A lone tryptophan lay on a β-strand of the target, a bacterial CSD domain-containing protein, at the edge of an exposed patch of phenylalanines. A helical minibinder of 93 residues was mutated against this surface. All structures and binding effects described here were computed rather than measured, and may be mistaken.

Target sequence: MAEERILGVVKWFDNSKGFGFIQRPGEDDVFVHYRAIRGDGYRTLKDGQTVDFQIIEGPKGFSAEDVGVIDAPIAPPQLMEANYPN

Starting binder: SKRNKKIVKQLRYSQQFLFIFQAKNKLSDSLHKKLMEIDDKVEKAKKSHKKLMNARNDLIDFIKLIKKESGKKLSKKRIKELDKEIEELKKIN

A model of the two together, with the target as the first chain:
Amino acid sequence: MAEERILGVVKWFDNSKGFGFIQRPGEDDVFVHYRAIRGDGYRTLKDGQTVDFQIIEGPKGFSAEDVGVIDAPIAPPQLMEANYPN
Amino acid sequence: SKRNKKIVKQLRYSQQFLFIFQAKNKLSDSLHKKLMEIDDKVEKAKKSHKKLMNARNDLIDFIKLIKKESGKKLSKKRIKELDKEIEELKKIN
């Protein structure tokens, strides 16, 4: 199922380093590289943004492909604080 | 080509490991900048086996540079992870 779209919230993304992680409820964090971010402009993400993406499980862990920012209502902060203290 | 696409995928896995490794171990900004330069090189090399092998060698050299500059701060386990990655990269052809 190569086109499965997963929702997540950007845990952090370092614009100067060009990578970060997407968090999911009850799941391992997902690596995201700036090249995987959809779009023509700045390929960057902001902490707390809701995104959808295709997930790849590879030999070095989970990574995201085709990452799109969801311009939806702001996700409640409790998703980031309540479930994933680390 | 199909061979080159496989090599690109293999190099991207190694790069993912290195991006995570440098963040976890708080390696220097200069090391990170070097990794970003190699990432760009891989992207530009996608259709040239010779350029892909040069990028592979740059990744191997980059790991050796990590060990030289940060090795005294890294546990034996972390050094072993770096050595394993070098061996995996050497197998890419």
């Amino acid at each position: 199922m190569a086109e499965e779209r997963i929702l997540g919230v950007v845990k952090w993304f370092d614009n100067s380093k060009g990578f970060g992680f997407i968090q999911r409820p009850g799941e391992d964090d997902v690596f995201v590289h700036y090249r995987a971010i959809r779009g023509d402009g700045y390929r960057t993400l902001k902490d707390g943004q809701t995104v959808d993406f295709q997930i790849i499980e590879g030999p070095k862990g989970f990574s995201a492909e085709d990452v799109g920012v969801i311009d939806a209502p702001i996700a409640p902060p409790q998703l980031m604080e309540a479930n994933y203290p680390n | 080509s199909k061979r080159n696409k496989k090599i690109v995928k293999q190099l991207r896995y190694s790069q993912q490991f290195l991006f995570i490794f440098q963040a976890k171990n708080k390696l220097s900004d200069s090391l990170h900048k070097k990794l970003m330069e190699i990432d760009d090189k891989v992207e530009k090399a996608k259709k040239s086996h010779k350029k892909l092998m040069n990028a592979r060698n740059d990744l191997i050299d980059f790991i050796k540079l990590i060990k030289k500059e940060s090795g005294k701060k890294l546990s034996k386990k972390r050094i072993k992870e770096l050595d394993k990655e070098i061996e995996e990269l050497k197998k890419i052809n």

In the starting model, binder helix 1 laid Q16, F19, I20 and A23 across the target's F19, F21, F31 and H33 (both chains had a phenylalanine numbered 19). Binder Y13 and F17 met the target loop containing G58, P59 and K60. Salt bridges joined binder D29 to target K17, binder D39 and E43 to target R35, and binder E85 and E88 to target K60. Each round began from the current lead, the best design up to that point.

## Round 1: Y13M/F19M/M36T

If Y13M/F19M/M36T were made, the prediction ran, binding would be compromised, so the starting design stayed. Binder Y13 had rested on target G58 and P59, binder F19 on target F19, F31 and H33, and binder M36 on target Y34. Removing rings and shortening a side chain may have reduced the buried surface, but the variant could not be placed reliably, and no single mutation could be blamed.

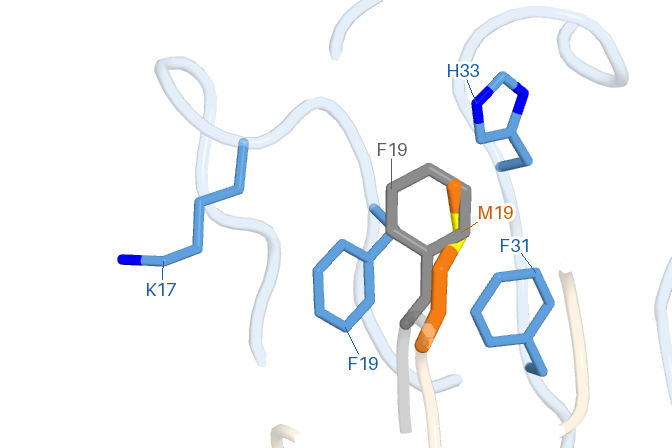
Binder F19M near target K17, F19, F31 and H33, with the old side chain gray, the new one orange and target residues blue. These views use one predicted model apiece and draw its polar contacts as dashes; only those that persist from model to model count as bonds in the text.

## Round 2: I20L/H32Y/E37K

When I20L/H32Y/E37K was applied, predicted binding weakened sharply, and the set was dropped. Binder I20 had lain against target F21 and F31, and binder H32 against target K17, while E37 had no lasting partner. No dependable complex emerged to distinguish the effects of altered shape from those of reversed charge.

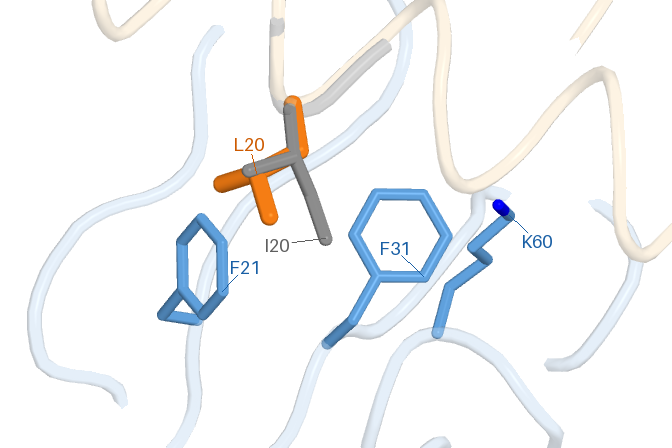
Binder I20L with target F21, F31 and K60.

## Round 3: A23P/D39N

Computed binding by the A23P/D39N variant trailed far behind that of the current lead. Binder A23 had touched target F19, and binder D39 had formed a salt bridge with target R35. Proline tends to disrupt a helix from within, and asparagine lacks aspartate's charge. Either could have mattered, but the rejected variant's position on the target was uncertain.

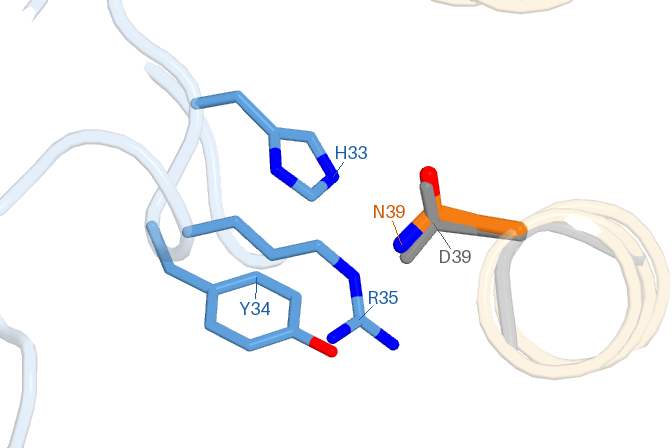
Binder D39N, overlaid on the earlier design's pose, with target H33, Y34 and R35.

## Round 4: I20F

With I20F, predicted binding went down steeply, and isoleucine was retained. An added ring might seem a natural partner for target F21 and F31, yet no convincing bound arrangement was found. The compact, branched isoleucine probably fitted against these rings in a way that the longer phenylalanine could not.

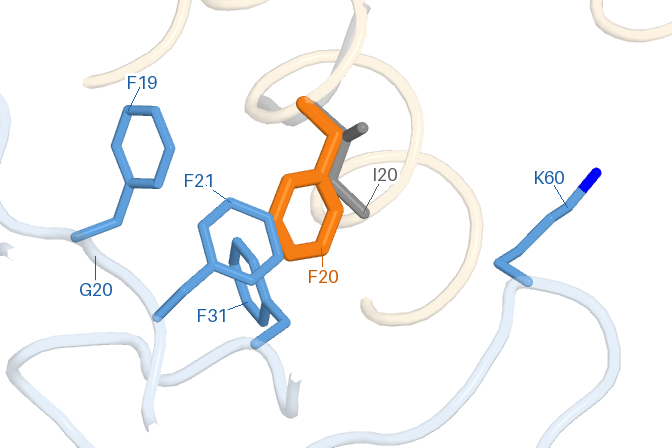
Binder I20F, overlaid on the earlier design's pose, with target F19, F21 and F31.

## Round 5: M36Q

Carrying M36Q, the binder was expected to attach more firmly, and it became the current lead. On helix 2, methionine had leaned on target Y34, whereas glutamine only grazed target K17. A polar amide may have suited this edge of the interface, but the contacts did not explain the gain.

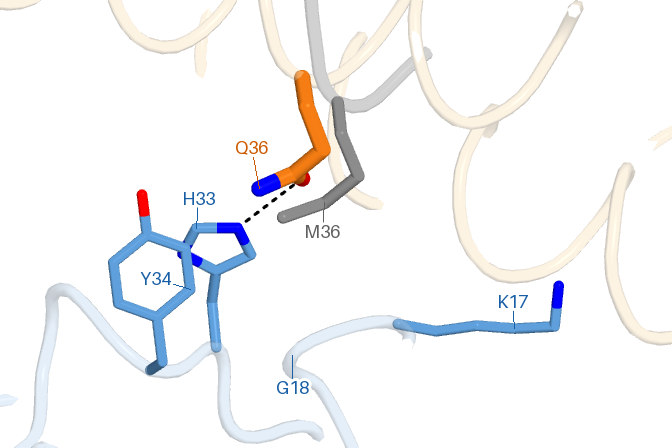
Binder M36Q with target K17, H33 and Y34.

## Round 6: F19W/D40E

Were F19W/D40E introduced, binding would be expected to suffer, so neither was kept. Binder W19 met target F19, F31 and H33 just as phenylalanine had, gaining no partner for its bulk. Binder D40, which in the current lead formed a salt bridge with target R35, became a glutamate that merely brushed Y34 and R35. The lost bridge and the larger ring were both plausible causes.

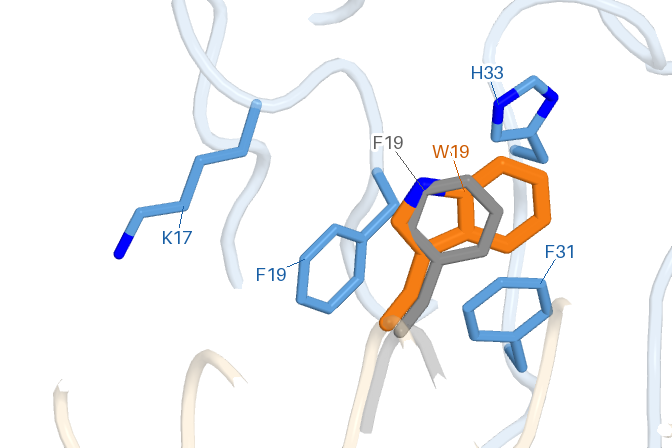
Binder F19W with target F19, F31 and H33.

## Round 7: R12K/Y13Q/E43D

When R12K/Y13Q/E43D was applied, modelled binding persisted essentially unchanged, and the current lead stood. Binder R12 had sat near the like charge of target R35, whereas K12 made no consistent contact. Binder Q13 still met target G58 and P59, and added packing and a backbone hydrogen bond at K60, though binder Q16 lost its own packing there. Binder D43 formed a salt bridge with target R35. Gains and losses may have cancelled.

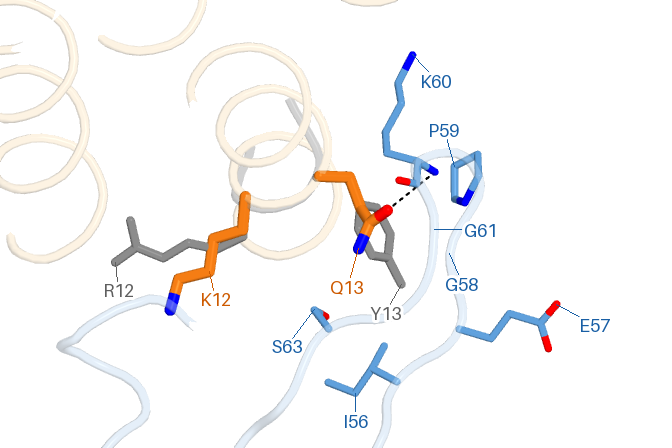
Binder Y13Q and R12K with target I56 through G61 and S63.

## Round 8: D29E/E85S

Predicted binding by the D29E/E85S variant fell far short of the current lead's, and it was discarded without a trustworthy placement. Binder D29 had paired with target K17, and binder E85, on helix 4, with target K60. Glutamate kept the first charge but extended its reach, while serine removed the second, so either salt bridge might have been disturbed.

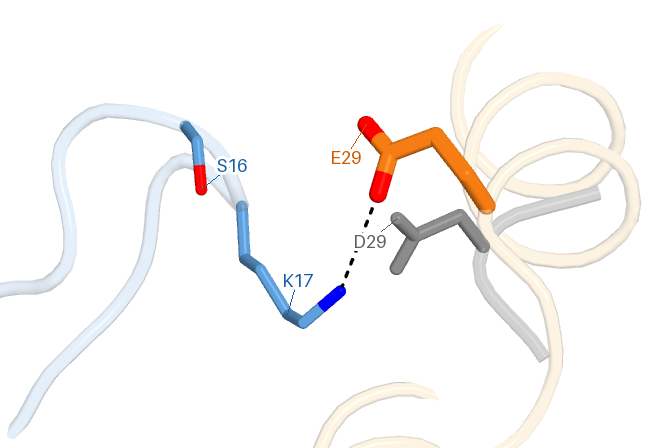
Binder D29E with target S16 and K17.

## Round 9: D39L

The effect of D39L was a large drop in computed binding, so aspartate stayed. Leucine is of similar size but could not replace the salt bridge to target R35. The bound geometry was unresolved, but this result and the earlier variant containing D39N both suggested that the position needed its negative charge.

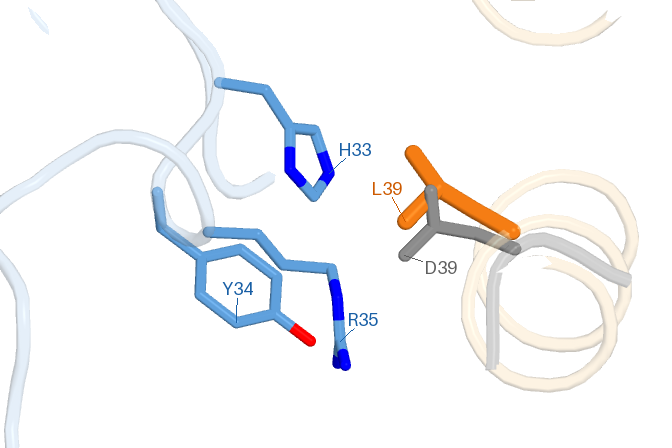
Binder D39L with target H33, Y34 and R35.

## Round 10: A23W

Carrying A23W, the binder was predicted to hold the target more firmly, and the mutation joined the current lead. Alanine had reached only target F19, while tryptophan lay against both F19 and W12. Its broad indole ring probably covered aromatic surface that a methyl group had left exposed. Binder D40 also gained a hydrogen bond to target Y34.

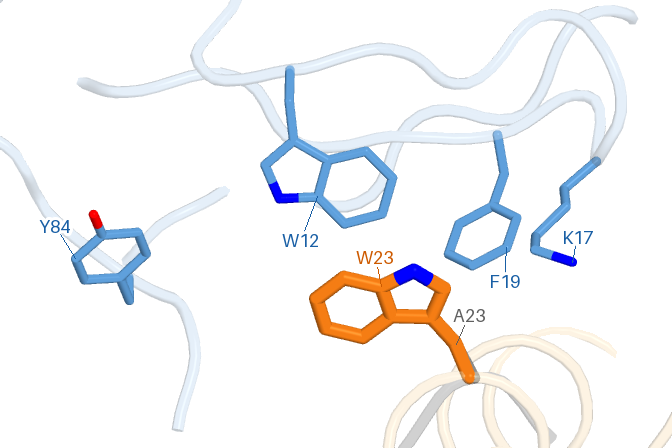
Binder A23W with target W12, K17 and F19.

## Round 11: H32D

If H32D were made, binding was predicted to be severely compromised, and histidine was kept. Binder H32 had hydrogen-bonded to the backbone of target K17 and nestled against target K17 and F19. An acid near a lysine looked attractive, but no reliable complex resulted. In these surroundings, aspartate apparently could not make up for the missing ring.

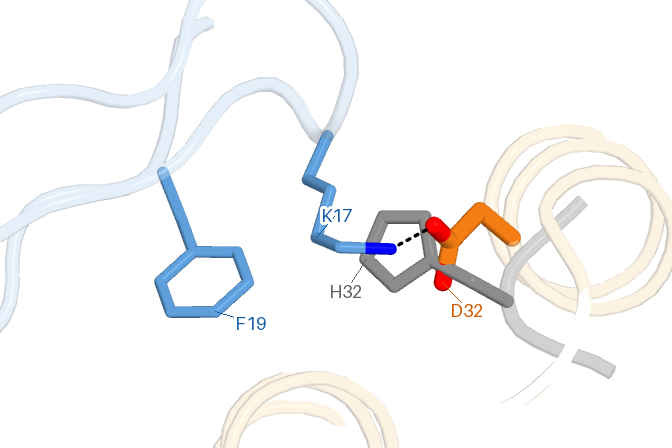
Binder H32D with target K17 and F19.

## Round 12: N4P/Y13W

When N4P/Y13W was applied, modelled binding strengthened, and both mutations were carried forward. Binder Y13 had covered only target G58 and P59, but W13 extended along I56 through G61 and reached S63. Binder Q16 exchanged its packing against target K60 for a hydrogen bond to S63.

Glycines leave the backbone accessible to a flat ring, which may explain why tryptophan suited this loop. Binder position 4 had no regular contact before or after, making Y13W the likelier contributor, although it was not tested alone.

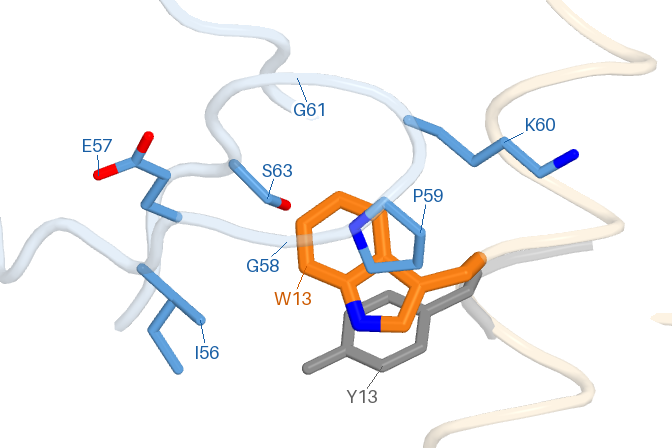
Binder Y13W with target I56 through G61 and S63.

## Round 13: K34I

Computed binding by the K34I variant lagged far behind that of the current lead, which was retained. Binder K34, on helix 2, had no persistent contact with the target, and the variant's placement was uncertain. The contacts therefore offered no explanation, though an effect on the binder's own fold was possible.

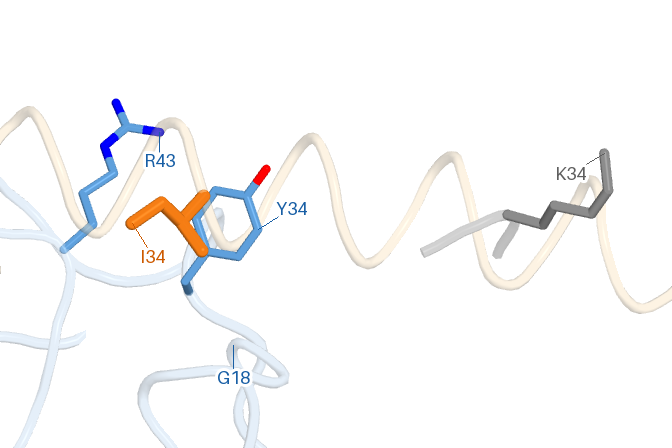
Binder K34I, overlaid on the earlier design's pose, with target G18, Y34 and R43.

## Round 14: H32D

With H32D, now in the design containing P4 and W13, predicted binding again went down sharply, and the mutation was rejected. Histidine had still provided its backbone hydrogen bond to target K17 and its contact with target F19, and the variant again lacked a credible bound structure. The broader contact at the target's glycine-rich loop evidently did not compensate.

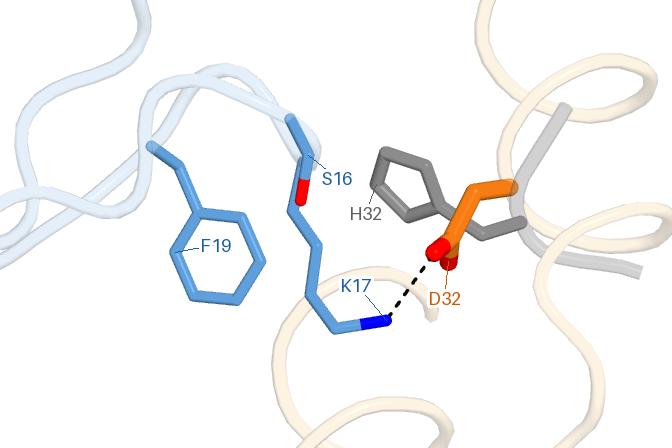
Binder H32D with target S16, K17 and F19.

## Round 15: D40I/E88D

Carrying D40I/E88D, the binder was expected to attach with about equal firmness, and the current lead was unchanged. The salt bridges from binder D40 to target R35 and from binder E88 to target K60 both disappeared, while binder E43 gained one with R35. Neighbouring acids probably made the lost pairs dispensable.

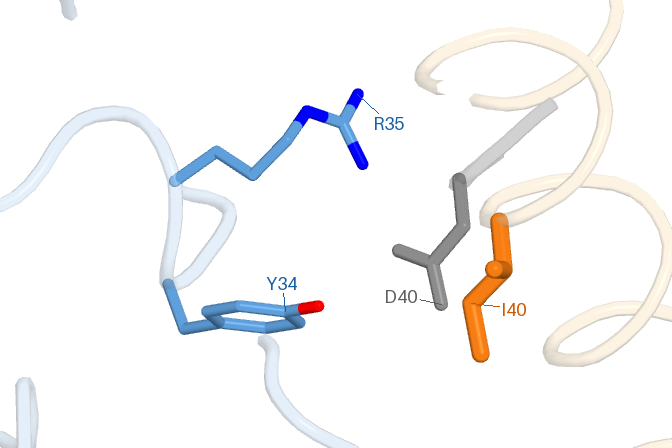
Binder D40I with target Y34 and R35.

## Round 16: W23M

If W23M were made, predicted binding would be greatly impaired, so tryptophan remained. Methionine still touched target W12 and F19, showing that the same partners need not mean an equally good fit. A narrow, flexible chain presumably covered those rings less effectively than a rigid indole.

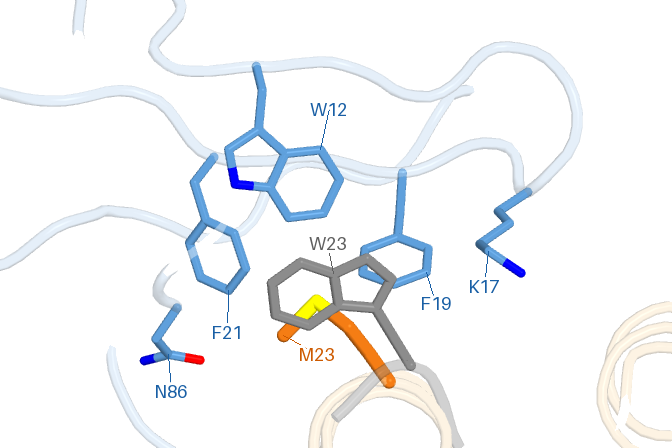
Binder W23M with target W12, F19 and F21.

## Round 17: F19M/Q22L/H32D

Predicted binding by the F19M/Q22L/H32D variant surpassed that of the current lead, which it replaced. Binder M19 preserved the contacts with target F19, F31 and H33, and L22, like the glutamine before it, had no stable target partner. Binder D32 gave up histidine's backbone hydrogen bond and its contact with target F19, but formed a salt bridge with target K17. Binder W13 lost touch with target I56.

H32D alone had twice been strongly unfavorable, so its effect appeared to depend on its companions. Flexible methionine may have let aspartate settle beside the lysine, or leucine may have steadied helix 1, but neither possibility was isolated.

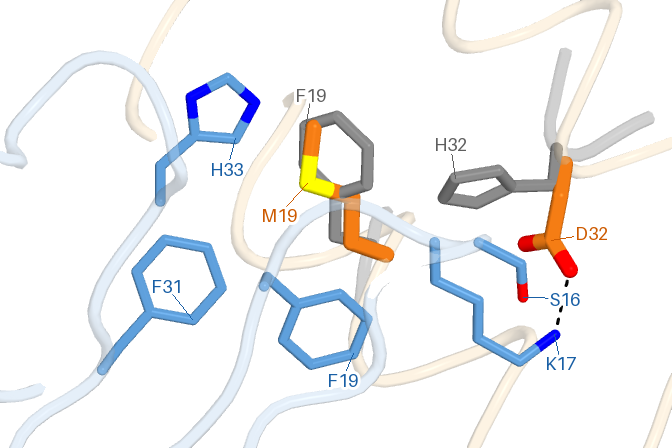
Binder F19M and H32D with target K17, F19, F31 and H33.

## Round 18: I20N

With I20N, computed binding went down, and isoleucine was kept. Asparagine still met target F21 but no longer reached F31. Its polar amide was probably a poor match for a hydrophobic surface that isoleucine fitted closely.

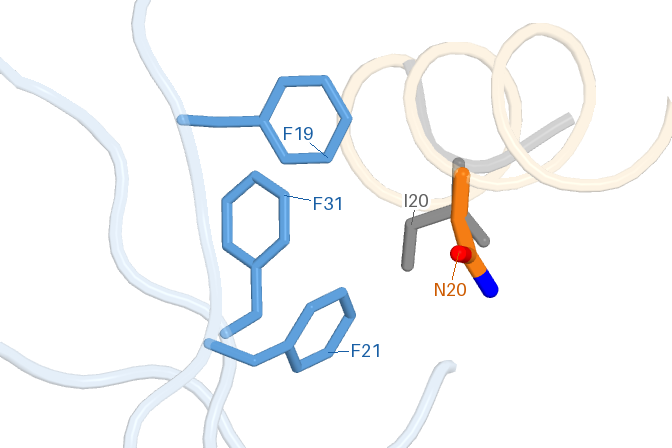
Binder I20N with target F19, F21 and F31.

## What the predictions favored

The best design came from round 17 and carried N4P/Y13W/F19M/Q22L/A23W/H32D/M36Q. Its predicted binding was far better than that of the starting design, and its interface was modelled with confidence.

Final binder: SKRPKKIVKQLRWSQQFLMIFLWKNKLSDSLDKKLQEIDDKVEKAKKSHKKLMNARNDLIDFIKLIKKESGKKLSKKRIKELDKEIEELKKIN

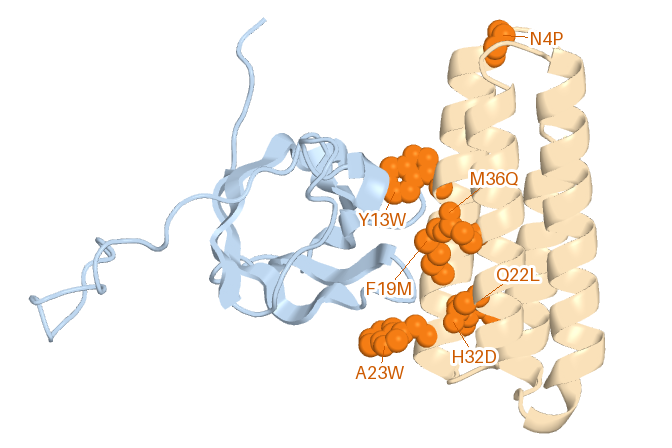
The whole final complex, with the target pale blue, the binder pale orange and side chains that differ from the start as orange spheres.

The predictions favored a helix that covered the target's aromatic face with closely fitted hydrophobic side chains. The clearest preference was for tryptophan at binder position 23, against target W12 and F19. Position 20 did best with isoleucine against target F21 and F31, and position 19 accommodated phenylalanine or, in the final combination, methionine. At the target's glycine-rich loop, tryptophan appeared to suit binder position 13, beside binder Q16, which hydrogen-bonded to target S63 and the backbone of F62.

Around this core, the favored designs set acids against the target's basic residues: binder D29 and D32 against K17, D39 with D40 and E43 against R35, and E85 and E88 against K60. Of these, D39 seemed especially important, while D40 and E88 appeared replaceable. Glutamine was preferred to methionine at binder position 36, where it ultimately hydrogen-bonded to target Y34.

The predictions argued against phenylalanine or asparagine at binder position 20, smaller side chains at 23, loss of charge at 39 and isoleucine at 34. Aspartate at 32 was favored only alongside M19 and L22, and was best avoided as a lone substitution.